A binder for this site faces two kinds of chemistry at once. The target, a bacterial PIN domain-containing protein, presents a greasy patch built around a tryptophan, a valine and several leucines. Positively charged arginines, exposed backbone and a pair of acidic residues crowd its edge. A good partner must cover the grease without leaving the polar groups unsatisfied.

Target sequence: MRVLIDTHVFIWWTSDVKKLSSRVHDLLLNPSTEAILSMVSIWEMQIKLSLGKLQFRTALSELVDDEINRNRIELLPLSLSHIYALSNLPNHHRDPFDRILIAQSMDEDLQILSIDEKFDAYGVKRLW

The starting binder is a nanobody, numbered here sequentially along the chain: QVQLQESGGGLVQAGGSLRLSCAASGRTDSLYSMGWFRQAPGKEREFVATIVLSYGSTYYTDSVKGRFTISRDNAKNTVYLQMNSLKPDDTAVYYCAASERPYRNFRRSDVYDYWGQGTQVTVSS

Predicted starting complex, target first:
């Protein structure tokens, strides 16, 4: 199973695991799950860190490296295909980071791990 | 710092049952999971079972599924391993282990931060 992790799910996975649903927690813990983190989520976290709206015990680069190397989380780069897929999304008043994650989910045929029920309006396969 | 103390090991006939206990003390609110590993003489330490403390999710190695049950007592920071239908191949030193973070490779011993002293389980034929 290939799953795209939204930004909040990654933050909770690394820092506050109790905020995950049992379903999402069990999926991420299962080594057979192909867990994918978008570079767009890393960009969003970097912005929040710079604004003081997010804190980690270690540097973001160290945290991401540890998740890739020890937890085998796969990085998804941003491609032109993902960007152009945005033109097919209806406007439901979402922030640009969420919109690009939705576009990536559709373009790559990925299920998305997210608490945000508003993702359902786009027809993506959301798990929570 | 967390300390783990096992109890409940002993000698039992094949087909019998034992219940192991692992009591955690110290800063136990930092723990993510607790579990059991075992080591037979001349063999590497192998995964037996683990429980994720906040969710109650349990995982077992294939050779013990249906015979062993891991459970917890939230009030006492204690984890139990109920071992039924014991076989001579279950003979080993059983170690309690605990981790502070989720690791997807939780069957590996190197992702556990704390270990107990071990308790001997001997299953006679």
């Amino acid at each position: 199973m290939r799953v795209l992790i939204d930004t909040h799910v990654f933050i909770w996975w690394t820092s506050d695991v109790k905020k995950l649903s049992s379903r999402v927690h069990d999926l991420l813990l299962n080594p057979s799950t192909e867990a994918i983190l978008s570079m767009v989520s890393i960009w969003e976290m970097q912005i929040k860190l710079s604004l003081g709206k997010l804190q980690f015990r270690t540097a973001l680069s160290e945290l991401v490296d540890d998740e890739i190397n020890r937890n085998r989380i796969e990085l998804l780069p941003l491609s032109l295909s993902h960007i152009y897929a945005l033109s097919n999304l209806p406007n439901h008043h979402r922030d640009p980071f969420d919109r690009i994650l939705i576009a990536q989910s559709m373009d790559e045929d990925l299920q998305i791990l997210s608490i945000d029920e508003k993702f359902d309006a786009y027809g993506v396969k959301r798990l929570w | 710092q967390v300390q783990l103390q096992e109890s409940g090991g002993g000698l039992v006939q094949a087909g019998g049952s034992l219940r192991l206990s692992c009591a955690a003390s110290g800063r136990t609110d930092s723990l993510y999971s607790m579990g059991w590993f075992r080591q037979a003489p001349g063999k590497e330490r192998e995964f037996v079972a683990t429980i994720v403390l906040s969710y109650g999710s349990t995982y077992y190695t294939d050779s013990v599924k249906g015979r062993f049950t891991i459970s917890r007592d939230n009030a006492k920071n204690t984890v139990y391993l109920q071992m039924n239908s014991l076989k001579p191949d279950d003979t080993a030193v059983y170690y309690c282990a605990a981790s502070e973070r989720p690791y997807r490779n939780f069957r590996r011993s190197d992702v556990y931060d704390y270990w107990g002293q071990g308790t001997q389980v001997t299953v006679s034929s």

No protein described here has been made or tested; the structures and the binding effects alike are computed.

In the starting model, the third binding loop (CDR3) does most of the work. Binder Arg104 rests against target Trp13, Leu28, Leu29 and Asn71, and its side chain hydrogen-bonds to backbone along the strand and loops nearby. Binder Arg101 pairs with target Asp66 and Glu67. From the first two loops, Tyr32 and Tyr55 reach the helix residues Val17 and His25. Each variant below is compared with the working design, which changes only when a variant is predicted to bind better.

The first variant is Y32Q + R101L + Y103F + F106L. Its bond with the target is predicted to be much weaker than in the working design. Gln32 keeps only a light touch on Val17 and loses the hydrogen bond to His25, while Leu106 drops the contact Phe106 had with Leu29. Leu101 now lies against Leu63 and Asp66, but an uncharged side chain cannot replace the salt bridges to the acids, which may be part of the cost.

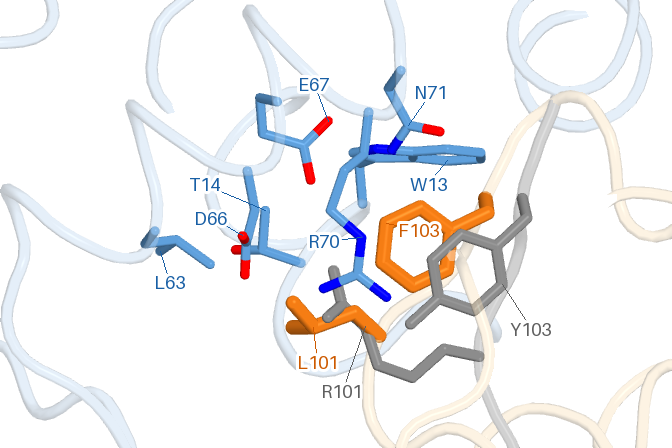
Close-up of Y103F and R101L near target Trp13, Leu63, Asp66, Glu67, Arg70 and Asn71, with the old side chains gray, the new ones orange and the target's residues blue. The close-ups each come from a single predicted structure, whose polar contacts are dashed; the text goes by what most predictions agree on, which may be fewer bonds.

Next comes Y32K + S54G + Y55F, with all three mutations in the first two loops. The interaction with the target is predicted to be greatly weakened. The model finds no reliable placement for this variant, so its new contacts are unknown. In the working design, Tyr55 hydrogen-bonds to the backbone of Val17 and Leu20 and lies against Ser22 and His25. Phenylalanine has no hydroxyl to keep those hydrogen bonds, a possible contributor.

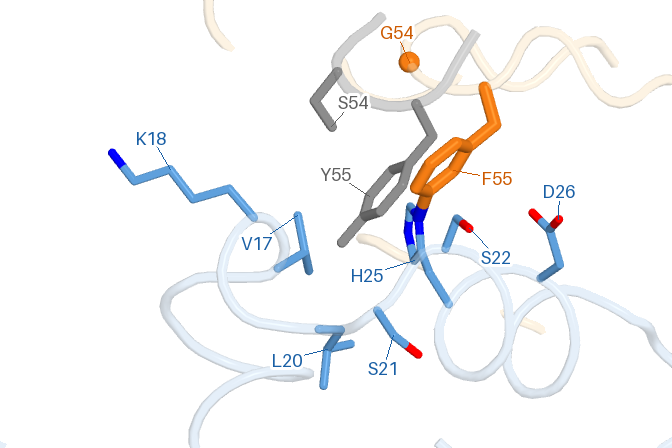
Close-up of Y55F and S54G near target Val17, Lys18, Leu20, Ser22, His25 and Asp26.

Variant Y55D + P102F + R104E + F106I is computed to be strongly affinity-lowering, again without a trustworthy pose. Pro102 normally touches Trp13 and Val17, and its backbone hydrogen-bonds to Asn71. Beside it, Arg104 holds the broadest set of contacts in the interface. R104E reverses the charge close to target Arg72, where the backbone was being held, and that plausibly hurts, though four mutations share the result.

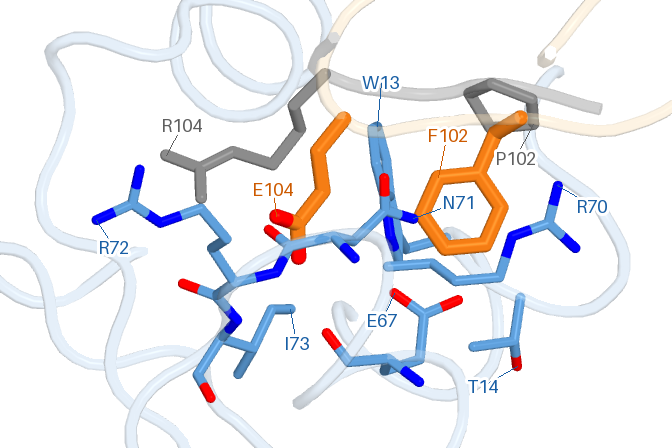
Close-up of R104E and P102F, the variant laid onto the earlier design's pose, near target Trp13, Arg70, Asn71 and Arg72.

Y32R + P102R + Y103E is predicted to be, relative to the working design, highly detrimental to binding the target. No settled pose emerges. Tyr103 had lain against Arg70 and hydrogen-bonded to it; glutamate's negative charge should in principle suit that arginine, so Y103E offers no obvious explanation. A likelier strain is P102R, which brings a charged side chain to a spot bordered by Trp13 and Val17.

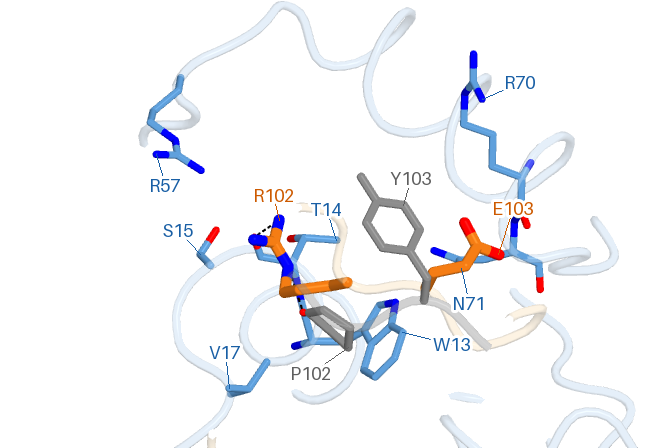
Close-up of P102R and Y103E near target Trp13, Val17, Arg57, Arg70 and Asn71.

R101G + P102L + F106Y + R107S lies entirely in CDR3. Its predicted bond with the target is much weaker than in the working design, and the pose is unresolved. Arg107 had no lasting target contact to lose, but Arg101 had its salt bridges. Glycine has no side chain with which to form them, which may matter here.

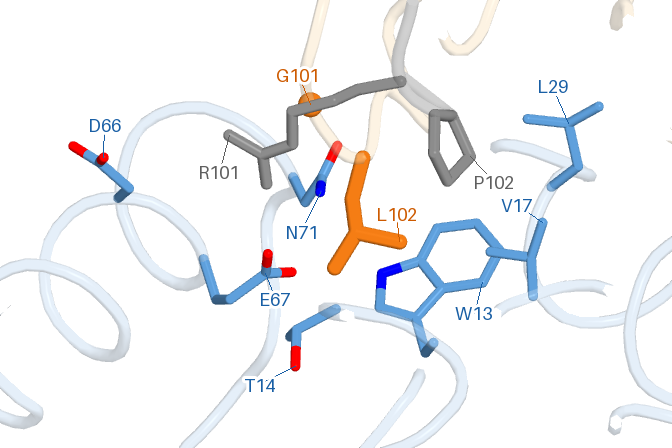
Close-up of P102L and R101G near target Trp13, Val17, Asp66, Glu67 and Asn71.

With Y32I + V52N + Y103E, the interaction with the target is predicted to be severely weakened, once more with no dependable pose. Tyr32 had touched Val17 and His25 while hydrogen-bonding to the histidine; Val52, in CDR2, also rested on His25. Isoleucine cannot make a side-chain hydrogen bond, so that link to His25 is probably gone.

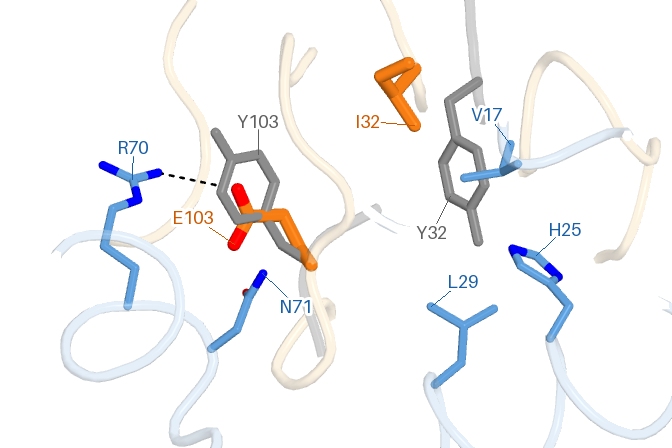
Close-up of Y103E and Y32I near target Val17, His25, Leu29, Arg70 and Asn71.

Variant Y55L + R101G + P102L is modelled as strongly affinity-lowering. Its contacts cannot be read, because the model does not place it with confidence. Leucine is greasy enough for the surface near His25 but cannot hydrogen-bond to the backbone of Val17 and Leu20 as Tyr55 does. That loss may add to the missing charge at position 101.

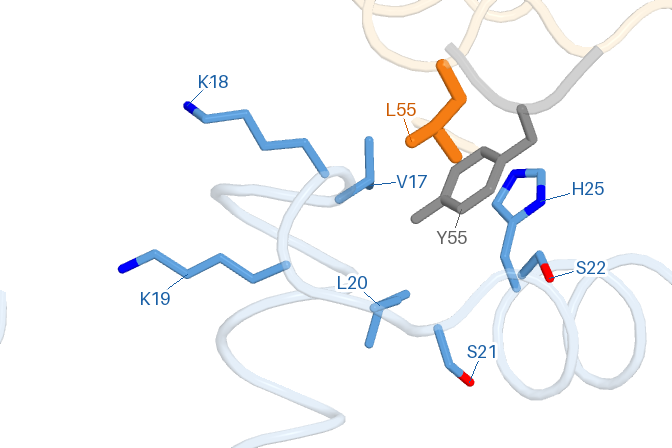
Close-up of Y55L near target Val17, Lys18, Leu20, Ser22 and His25.

Y55P + R101G + P102A is, by prediction, highly detrimental to binding the target relative to the working design. This time the pose is readable. Pro55 only grazes His25, and Gly101 has no lasting contact. Ala102 still meets Trp13 and keeps its backbone hydrogen bond to Asn71, but Val52 leaves His25 and Tyr103 leaves Arg70. The smaller side chains simply offer less to hold, a reasonable inference for the combined loss.

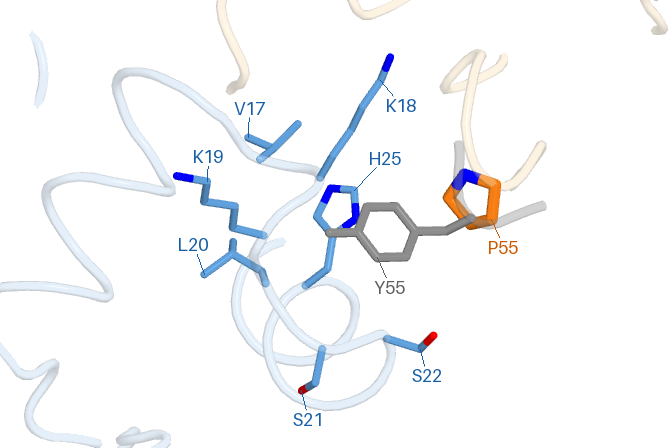
Close-up of Y55P near target Val17, Lys18, Leu20, Ser22 and His25.

S54I + Y55P + R101G + P102A repeats that set with one mutation added. The bond with the target is predicted to be weaker than in the working design, though the drop is smaller than without S54I. Ile54 brushes Lys18 and His25, where Ser54 had only skimmed Lys18. Its extra nonpolar surface may recover a little, but Ala102 no longer hydrogen-bonds to Asn71, and the contacts at positions 55 and 101 remain depleted.

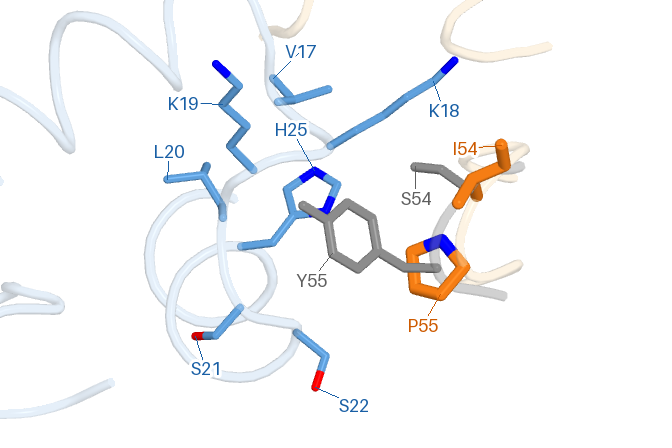
Close-up of Y55P and S54I near target Val17, Lys18, Leu20, Ser22 and His25.

In Y59W + P102V + R104I + F106A, the interaction with the target is predicted to be greatly weakened, with no reliable pose. Tyr59 and Phe106 both lie against Leu29 in the working design, and Arg104 spans the patch beside them. Isoleucine can cover grease but cannot supply arginine's charge or hydrogen bonds, a likely part of the loss.

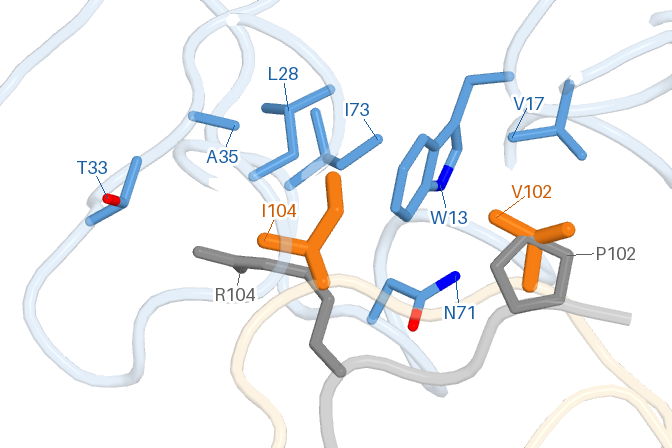
Close-up of R104I and P102V near target Trp13, Val17, Leu28, Thr33, Ala35 and Asn71.

Variant Y59M + P102A + Y103L is computed to be affinity-enhancing. Met59 touches Leu29 and adds Pro31; Ala102 retains Trp13 and the backbone hydrogen bond to Asn71. Leu103 gives up the hydrogen bond to Arg70 for light contact with Trp13, Leu29 and Asn71. Arg104 loses some bonds but gains contact with Ala35 and a backbone hydrogen bond to Arg72. More nonpolar surface near the leucines may help. All three mutations carry forward in the new working design.

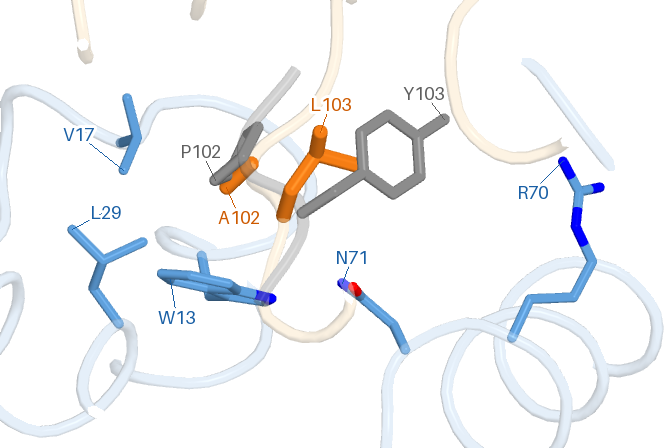
Close-up of P102A and Y103L near target Trp13, Val17, Leu29, Arg70 and Asn71.

S57R + R101L + L103V + R108Y is predicted to be detrimental to binding the target relative to this working design. Arg57 turns a hydrogen bond with target Asp26 into a salt bridge, yet that gain does not carry the variant. Leu101 lies on Arg70 instead of pairing with Asp66, and Tyr108 loses Arg108's contacts around Asn69 and Arg70. Val52 also leaves His25 and Leu29. Losing the charge pairing at Asp66 is one plausible cost.

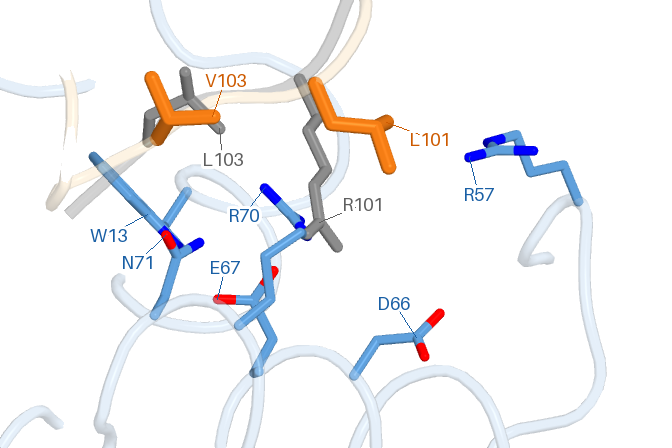
Close-up of R101L and L103V near target Trp13, Arg57, Asp66, Glu67, Arg70 and Asn71.

For Y55V + R101N + L103I, the predicted bond with the target is weaker than in the working design. Val55 only skims His25, Asn101 makes no lasting contact, and Ile103 stays about where Leu103 was. Met59 loses Leu29, and Ser57 loses its hydrogen bond to Asp26. Valine is smaller than tyrosine and cannot hydrogen-bond through its side chain, which fits the thinner contact at position 55.

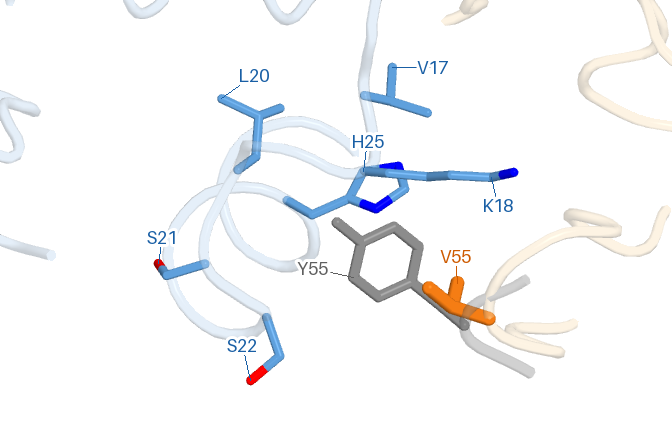
Close-up of Y55V near target Val17, Lys18, Leu20, Ser22 and His25.

With V52Q + L103S + R104E, the interaction with the target is predicted to be drastically weakened, and no firm pose results. Val52 had rested on His25 and Leu29, a nonpolar role that glutamine suits less well. The clearest suspect is again the reversed charge at position 104, which removes an arginine that hydrogen-bonds to the backbone of Leu28, Thr33 and Arg72.

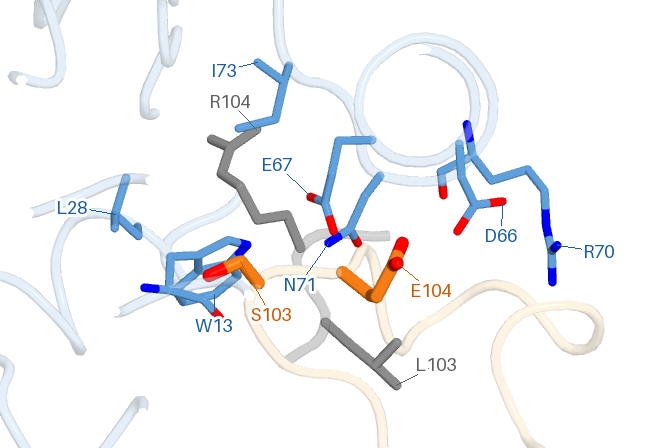
Close-up of R104E and L103S, the variant laid onto the earlier design's pose, near target Trp13, Leu28, Arg70 and Asn71.

Variant Y55I + R101W + R108E + V111Q is modelled as affinity-enhancing. Trp101 gives up the salt bridge to Asp66 but lies across Arg57, Thr58 and Leu63, while Ile55 settles on Lys18 and His25. Glu108 makes no lasting contact, Gln111 only grazes Arg70, and Val52 loses its contacts. New backbone hydrogen bonds run from Ser30 and Glu100 to Arg57. Tryptophan's large aromatic surface may repay the lost charge pairing. All four mutations join the working design.

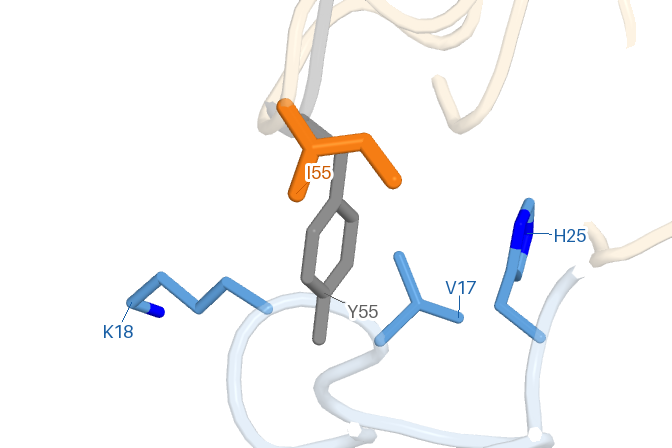
Close-up of Y55I, the old binder laid onto the new pose, near target Val17, Lys18 and His25.

Y32K + A102M + L103I + R104P is predicted to be, relative to the updated working design, highly detrimental to binding the target. Its pose is not dependable. Ala102 had fitted against Trp13, and Arg104 had bridged Trp13, Leu28 and Asn71 while hydrogen-bonding to backbone around them. Proline's short, uncharged side chain cannot do that job, probably a major loss.

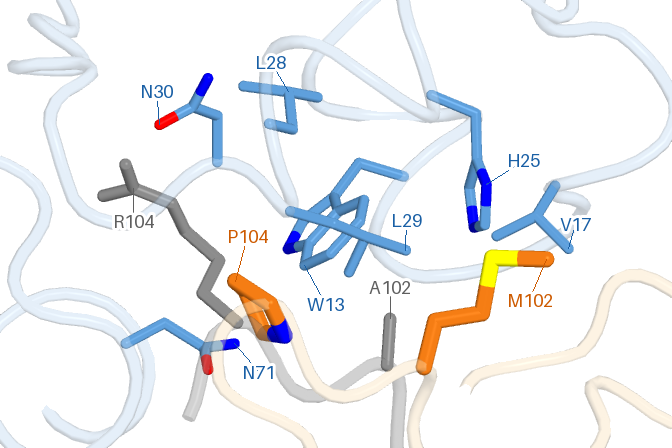
Close-up of R104P and A102M, the variant laid onto the earlier design's pose, near target Trp13, Val17, Leu28, Leu29 and Asn71.

In Y32W + S54R + W101R, the bond with the target is predicted to be much weaker than in the working design, with no clear pose. W101R restores the original residue, but in a changed setting: it removes the aromatic surface over Thr58 and Leu63 and puts a positive charge near target Arg57. That repulsion may contribute, as may the loss of Tyr32's hydrogen bond to His25.

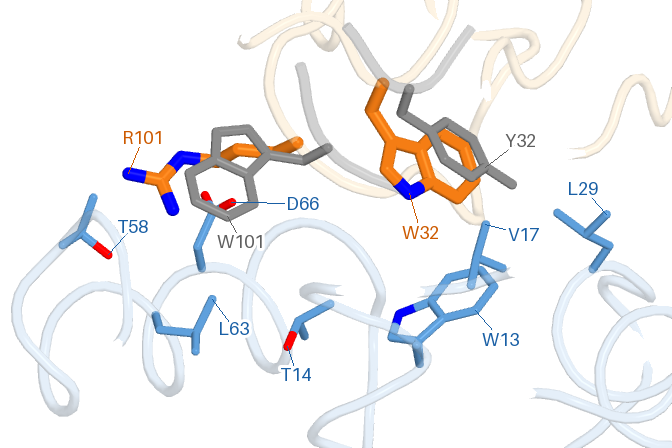
Close-up of W101R and Y32W near target Trp13, Val17, Thr58, Leu63 and Asp66.

The best design overall is therefore the one carrying Y55I, Y59M, R101W, P102A, Y103L, R108E and V111Q, predicted to bind far better than the start: QVQLQESGGGLVQAGGSLRLSCAASGRTDSLYSMGWFRQAPGKEREFVATIVLSIGSTMYTDSVKGRFTISRDNAKNTVYLQMNSLKPDDTAVYYCAASEWALRNFRESDQYDYWGQGTQVTVSS

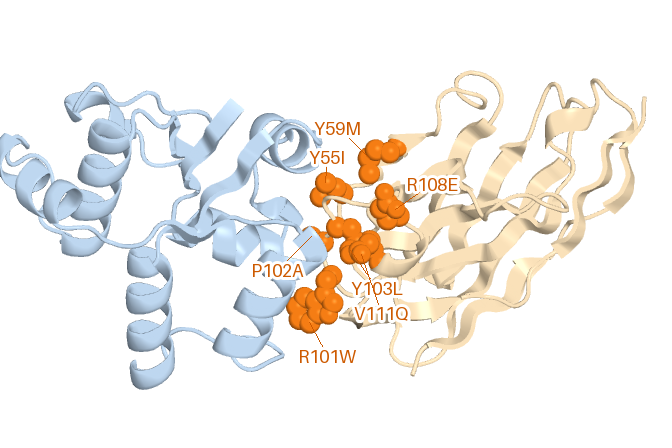
The whole final complex, with the target pale blue, the binder pale orange and the side chains that differ from the start shown as orange spheres.

The predictions favor a binder that keeps arginine at position 104, long and positively charged, to cover Trp13 and Leu28 and hydrogen-bond to the surrounding backbone. Glutamate, isoleucine and proline there all accompany large predicted losses. Tyrosine at 32, which combines an aromatic ring with a hydrogen bond to His25, also looks worth keeping, as does phenylalanine at 106 against Leu29. Every replacement at these positions came with other mutations, so the individual costs remain uncertain.

Position 101 wants a substantial partner: arginine for the acids, or tryptophan for the surface around Thr58 and Leu63. Glycine, asparagine and leucine appear only in weaker variants. At 102, small alanine keeps Trp13 within reach, though it cannot rescue a poor combination; the bulkier replacements all accompany large losses. Methionine at 59 and leucine at 103 suit the greasy patch in the best design, while isoleucine at 55 is favorable only in the company of Trp101 and its partners.

What to avoid, on this evidence, is negative charge at 104, polar replacements for Val52, and trimming 55 and 101 together. A new salt bridge, like the one to Asp26, is no guarantee of gain if contacts elsewhere fall away.